# Substitutions in a minibinder against a helix-turn-helix regulator

The target was a helix-turn-helix transcriptional regulator from Streptomyces.

Target sequence: MKIAGKLAQGMSTAKAAAELGLSEGTVAIQMSHGNRRAGVRHRHALVHACYVTEQLARPEPTAPPPGGVDDTETKILWSLALDGTYAEIAQHCGLSRDAMKKRIRALRARWGAEHDPHLIALGWMFGVLDASHGTGSHQVT

Starting binder sequence: SEKLKKILKELKAMEQYLKERLKFANKLSKMFMKERAAGNKSPELTEEIDNVTKHIREIRSALITVRREIREVEKLL

Here is the predicted structure of the unmutated complex.
Amino acid sequence: MKIAGKLAQGMSTAKAAAELGLSEGTVAIQMSHGNRRAGVRHRHALVHACYVTEQLARPEPTAPPPGGVDDTETKILWSLALDGTYAEIAQHCGLSRDAMKKRIRALRARWGAEHDPHLIALGWMFGVLDASHGTGSHQVT
Amino acid sequence: SEKLKKILKELKAMEQYLKERLKFANKLSKMFMKERAAGNKSPELTEEIDNVTKHIREIRSALITVRREIREVEKLL
Repeated sequence: MKIAGKLAQGMSTAKAAAELGLSEGTVAIQMSHGNRRAGVRHRHALVHACYVTEQLARPEPTAPPPGGVDDTETKILWSLALDGTYAEIAQHCGLSRDAMKKRIRALRARWGAEHDPHLIALGWMFGVLDASHGTGSHQVT
Repeated sequence: SEKLKKILKELKAMEQYLKERLKFANKLSKMFMKERAAGNKSPELTEEIDNVTKHIREIRSALITVRREIREVEKLL
């Protein structure tokens, strides 16, 4: 998915459209079709799905995440990758919606993520996300 | 047949991802239902239950499609 790859690099949809020679409307339609095919509600989950299916080349992690990552942040990242809404993630993590939003903003700032699709790509690049689908400690059982 | 084997690998990875998403969505639905049973009648909770219920149907629909595509590719191998 060429558009998903541009978002994974941190590009806005406007810049991705310009680099691909597409209108922003065409990019929105193509992203919507990709979302529907993958059964996802969010572009950041589409990016994750593209790594899982190898439509995007999976990075080999070479560096730890800047400033580390705690269990709550790992839970948030996997919940985003599994297409949770912010309200659902807050409930899952046992946080208020405001506290959850603050944690995401802080994580994005610490990792230099331009948006949530870029945050997912960085999660793969730092080895926090992978194709295991979050079957580790952050999921029930 | 190399192309078909690659497509099949991608479809099986998508199927496994959809299964894990269904598991996560079902967990969220149960968490919201517990909160409602405990007495939370707010319209915000009702909306969240409706949203996750719709999402579960969307995941199941995507699973049906992927499983059909897997069977079709397997017939060609």

Every structure here was predicted, and every binding outcome was inferred from those predictions rather than measured.

1. Met31Lys performed about as well in silico as the starting design, which remained the reference, the best design so far and the basis for each new variant. On binder helix 1, Met31 had rested against target Gln91 and His92, whereas lysine reached only Gln91. Binder Lys27 also left His92, but binder Leu28 picked it up, perhaps compensating.

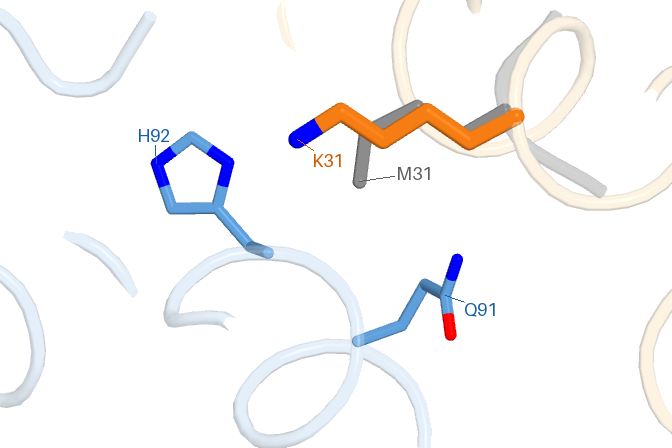
Met31Lys beside target Gln91 and His92, with the old side chain in gray, the new one in orange and target residues in blue. The close-ups each come from a single predicted structure, whose polar contacts are dashed; the description keeps to bonds found in a majority of the models.

2. Leu28Lys made the modelled interface deteriorate sharply. This helix 1 position traded packing against target Glu88 for a salt bridge with it, and the binder shifted. Despite some new contacts, binder Lys9 lost its salt bridge to target Glu54, and binder Tyr17 its hydrogen bond to the backbone of target Ala81. The new charge pair apparently did not repay that disruption.

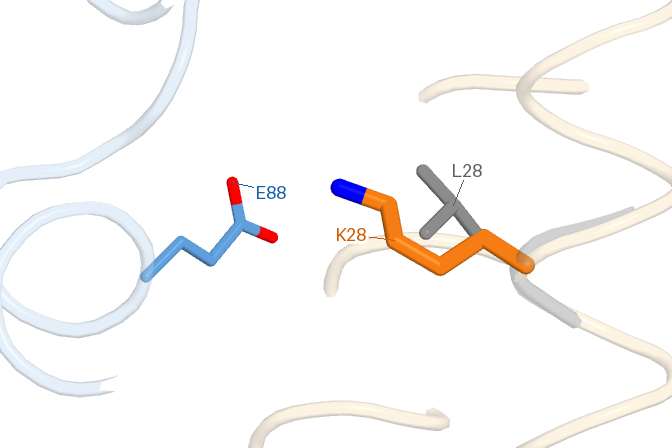
Leu28Lys near target Glu88, with the old binder laid onto the new pose.

3. Glu48Asn was computed to be roughly neutral and was not kept. On helix 2, Glu48 had formed a salt bridge with target Arg97 while lying near the like charge of target Glu88. Asparagine instead touched target Ala87 and Glu88 and hydrogen-bonded to Gln91. These contacts and the relief of repulsion may have balanced the lost bridge.

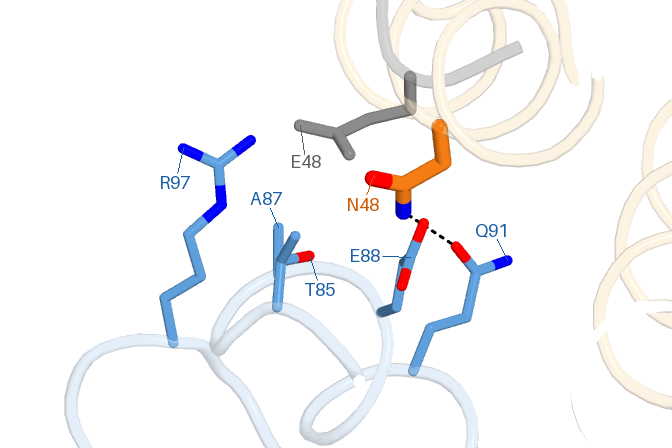
Glu48Asn among target Ala87, Glu88, Gln91 and Arg97.

4. Tyr17Lys/Leu28Phe greatly underperformed the reference in silico, and the binder could not be placed reliably. Tyr17, on helix 1, had nestled among target His48, Ala49, Leu82 and His133, while Leu28 had touched target Glu88. Putting a charge in place of the well-packed ring was a plausible cause, although this variant alone could not separate the two substitutions.

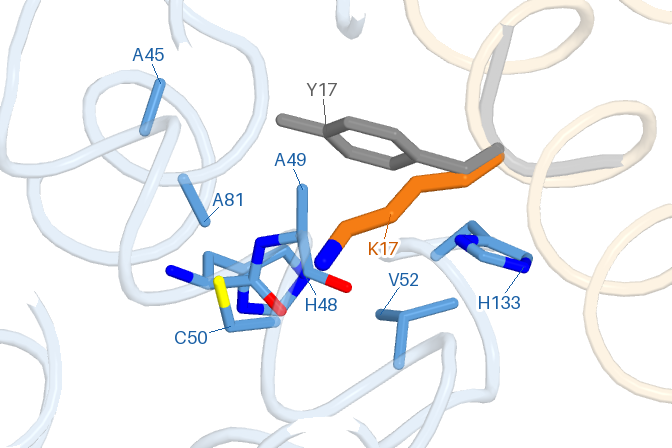
Tyr17Lys near target His48, Ala49, Ala81 and His133, with the variant laid onto the reference pose.

5. With Phe32Arg, the modelled interface fared about the same, and the reference stood. The helix 1 phenylalanine had lain against target Glu88 and Gln91. Arginine packed only against Gln91 but also hydrogen-bonded to it, suggesting that this polar patch did not require an aromatic partner.

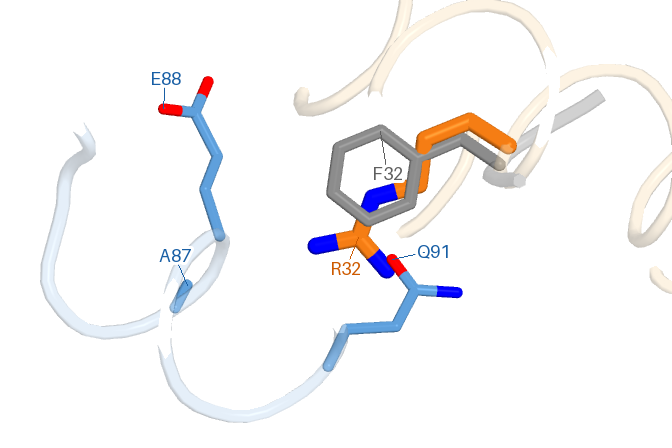
Phe32Arg beside target Ala87, Glu88 and Gln91.

6. Ala13Leu/Arg21Trp, both on helix 1, was computed to be strongly unfavorable, leaving no dependable binding mode. Ala13 had touched target Val52. Arg21 had hydrogen-bonded to the backbone of target Ala38 and Gly39, packed against Val40, Leu82 and Asp83, and formed a salt bridge with Asp83. Tryptophan probably could not reproduce this polar network, though crowding by the larger residue at position 13 may also have mattered.

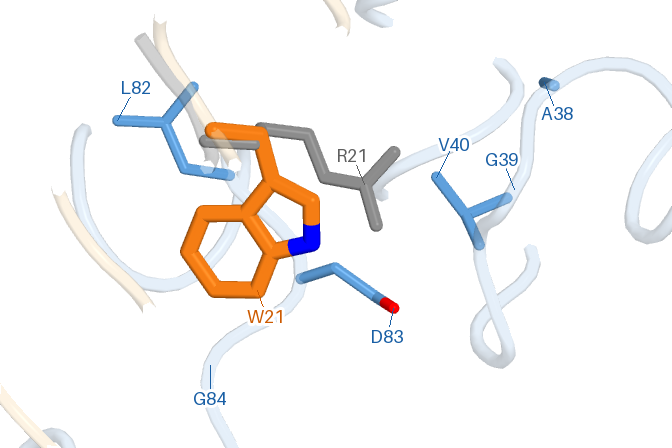
Arg21Trp among target Ala38, Gly39, Val40, Leu82 and Asp83.

7. Tyr17Lys on its own underperformed in silico by a wide margin. Where tyrosine had offered broad ring packing and a hydrogen bond to target Ala81, lysine left the binder's position uncertain. This substitution was therefore enough to cause a loss like that of variant 4, presumably because a flexible, charged chain suited the largely nonpolar pocket poorly. The effect of Leu28Phe remained unknown.

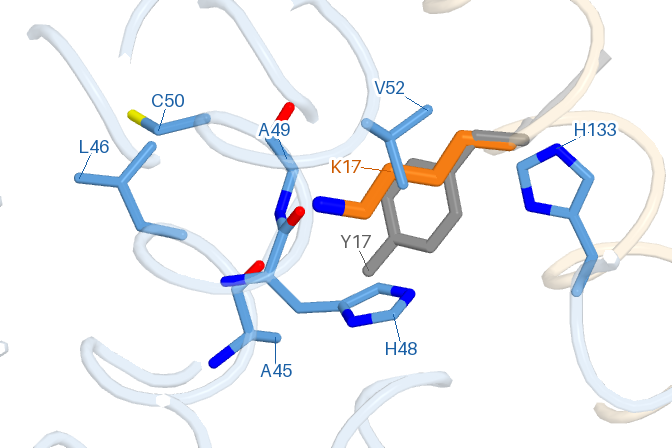
Tyr17Lys, overlaid on the reference pose, near target His48, Ala49, Val52 and His133.

8. After Phe24Met, the modelled interface deteriorated greatly. Both side chains at this helix 1 position touched target Ser79, Leu82 and His92. Nearby, binder Met31 lost target His92 and binder Leu28 gained target Gln91. These small changes did not explain so large a drop, though a flat, rigid ring may have filled the site better.

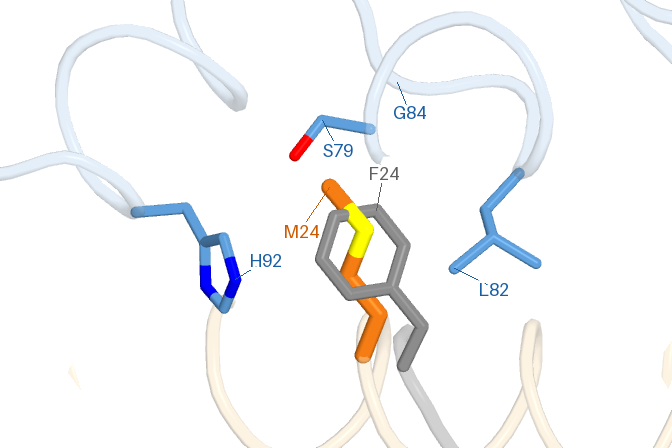
Phe24Met beside target Ser79, Leu82 and His92.

9. Arg21Gln/Glu69Arg was computed to be highly unfavorable, and no trustworthy pose emerged. In the reference, Arg21 had paired with target Asp83, and Glu69, on helix 2, with target Arg37. Glutamine removed the charge and shortened the reach at position 21, while arginine at 69 would have faced another positive charge. Either could have contributed.

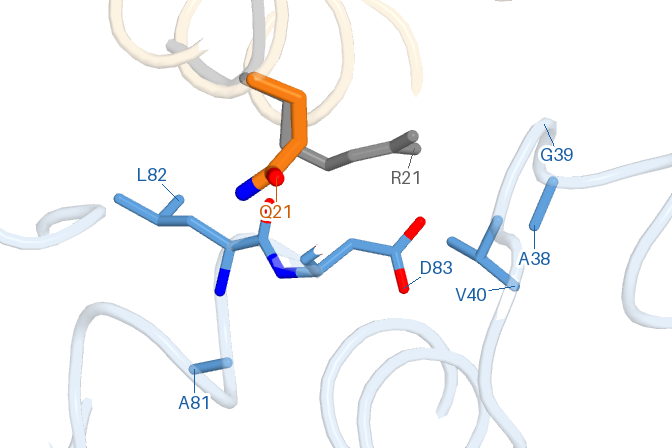
Arg21Gln near target Ala38, Gly39, Leu82 and Asp83, with the variant laid onto the reference pose.

10. Tyr17Phe roughly matched the reference in silico and was not carried forward. Phenylalanine lost the hydrogen bond to target Ala81 but kept all the ring's packing partners and added target Val40. Set beside the lysine result, this suggested that the ring mattered much more than its hydroxyl.

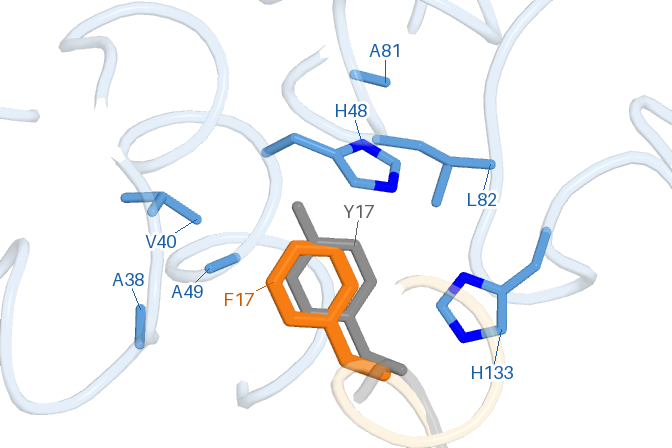
Tyr17Phe among target Val40, His48, Ala49, Ala81, Leu82 and His133.

11. Arg21Lys improved the modelled interface, and this variant became the reference. Lysine preserved the hydrogen bonds to the backbone of target Ala38 and Gly39, the contact with Leu82 and the salt bridge with Asp83, but no longer packed against Val40 or Asp83. Binder Tyr17 took up the Val40 contact, and binder Lys27 gained a hydrogen bond to the backbone of target Thr141. The slimmer cation may have kept the useful polar interactions while letting its neighbors settle.

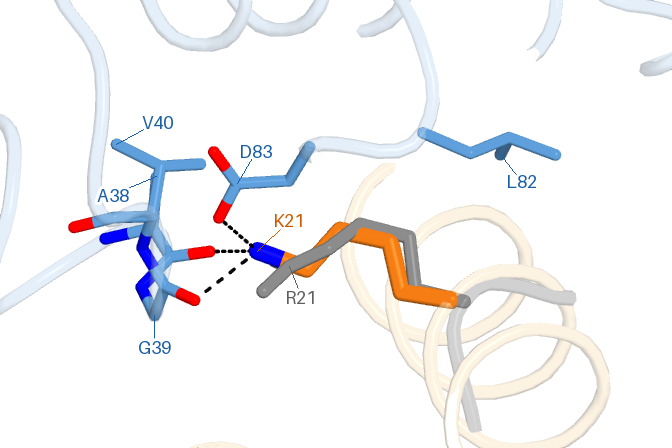
Arg21Lys beside target Ala38, Gly39, Val40, Leu82 and Asp83.

12. Phe24Ser/His55Trp severely underperformed the new reference in silico, and its placement on the target was unresolved. Serine removed the ring that had covered target Ser79, Leu82 and His92. On helix 2, tryptophan replaced a histidine that had hydrogen-bonded to target Arg41 and touched Asp83. Variant 8 made position 24 a likely contributor, but neither substitution was tested alone.

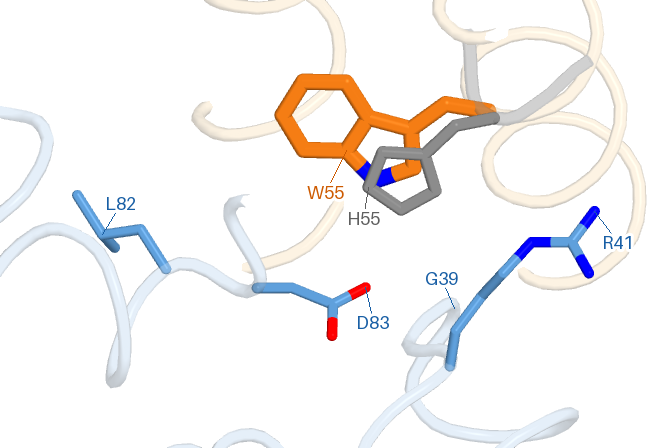
His55Trp near target Gly39, Arg41, Leu82 and Asp83.

13. Tyr17Glu was computed to be very unfavorable. Tyrosine had filled the pocket lined by target Val40, His48, Ala49, Leu82 and His133, whereas glutamate yielded no reliable complex. With both charges faring badly and phenylalanine tolerated, the pocket appeared to need a large, uncharged side chain.

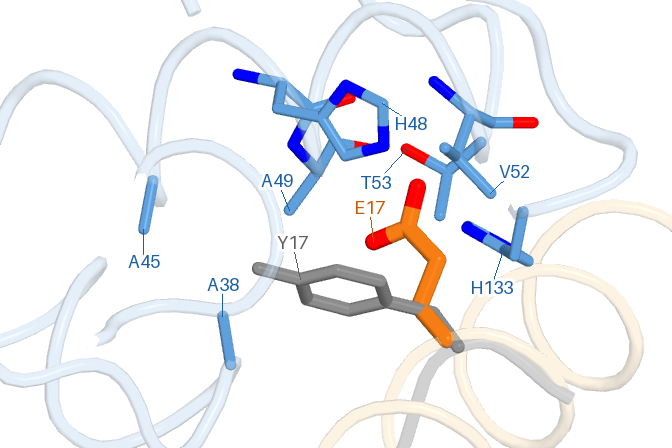
Tyr17Glu, overlaid on the reference pose, near target His48, Ala49, Val52 and His133.

14. Phe24Leu caused the modelled interface to deteriorate steeply. Leucine still touched target Leu82 and His92 but no longer reached Ser79. Binder Met31 also lost target His92, and binder Glu35 lost a hydrogen bond to target Gln91. As with methionine, hydrophobicity alone seemed insufficient without the size and shape of the ring.

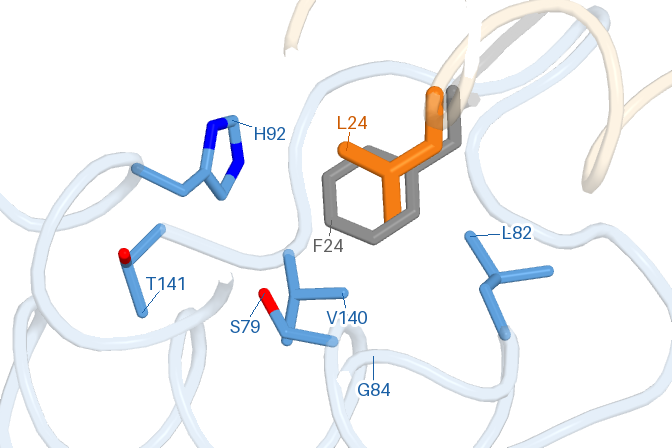
Phe24Leu beside target Ser79, Leu82 and His92.

15. Lys21Glu/His55Trp heavily underperformed in silico, with no settled position for the binder. Unlike lysine, glutamate could not donate hydrogen bonds to the backbone of target Ala38 and Gly39, and would be expected to repel Asp83. Tryptophan again replaced the histidine bonded to target Arg41, so the loss could not be assigned to the charge reversal alone.

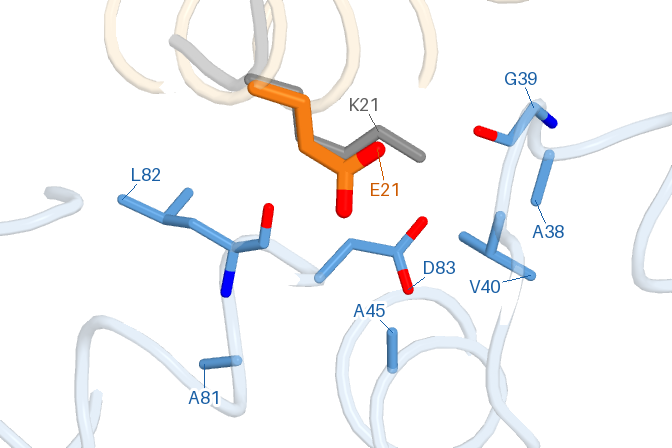
Lys21Glu near target Ala38, Gly39 and Asp83, with the variant laid onto the reference pose.

16. Leu18Gln/Leu28Met outperformed the reference in silico, and both helix 1 substitutions were kept. Leu18 had only grazed target Ala38 and Gly39, whereas glutamine hydrogen-bonded to the Ala38 backbone. Met28 retained leucine's contact with target Glu88 and extended to His92, which binder Met31 released. Binder Lys21 gained packing against target Val40 but lost its salt bridge with Asp83. The new hydrogen bond and packing may have outweighed the losses, though each substitution's share was unknown.

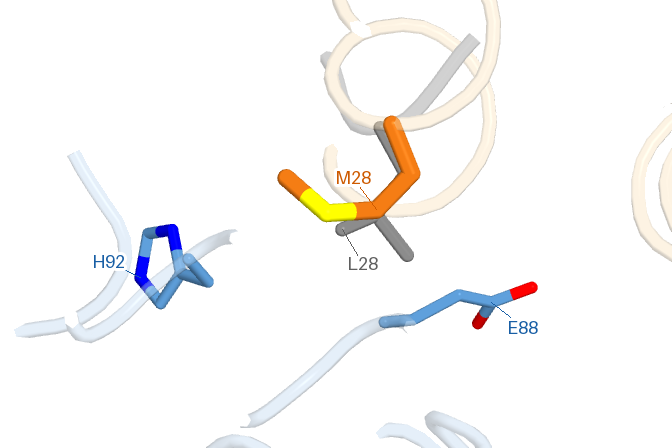
Leu28Met beside target Glu88 and His92.

The best design overall was variant 16, which carried Leu18Gln/Arg21Lys/Leu28Met. It outperformed the starting binder in silico, and its interface was predicted with confidence.

Final binder sequence: SEKLKKILKELKAMEQYQKEKLKFANKMSKMFMKERAAGNKSPELTEEIDNVTKHIREIRSALITVRREIREVEKLL

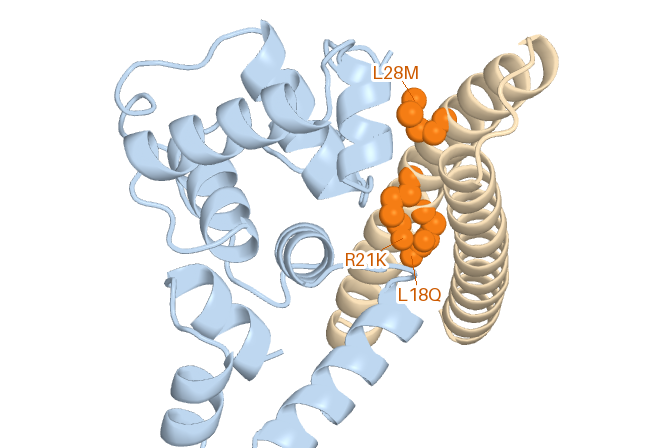
The final complex, with the target in pale blue, the binder in pale orange and the Leu18Gln/Arg21Lys/Leu28Met side chains as orange spheres.

Against this target, the predictions favored an interface carried by binder positions 17, 21 and 24 on helix 1. Position 17 did best with an aromatic ring, tyrosine or phenylalanine, in the pocket around target His48, Ala49, Leu82 and His133. Position 24 favored phenylalanine against target Ser79, Leu82 and His92. Between them, position 21 suited a positively charged hydrogen-bond donor, lysine more than arginine, directed at the backbone of target Ala38 and Gly39.

Around this core, binder Gln18 and Met28 were favorable as a pair, and positions 31, 32 and 48 each tolerated the polar substitution tried. The predictions argued against a charge at binder position 17, a nonaromatic residue at 24 and lysine at 28. Removing the positive charge at 21 or placing tryptophan at 55 also looked best avoided, although those changes were seen only alongside other substitutions.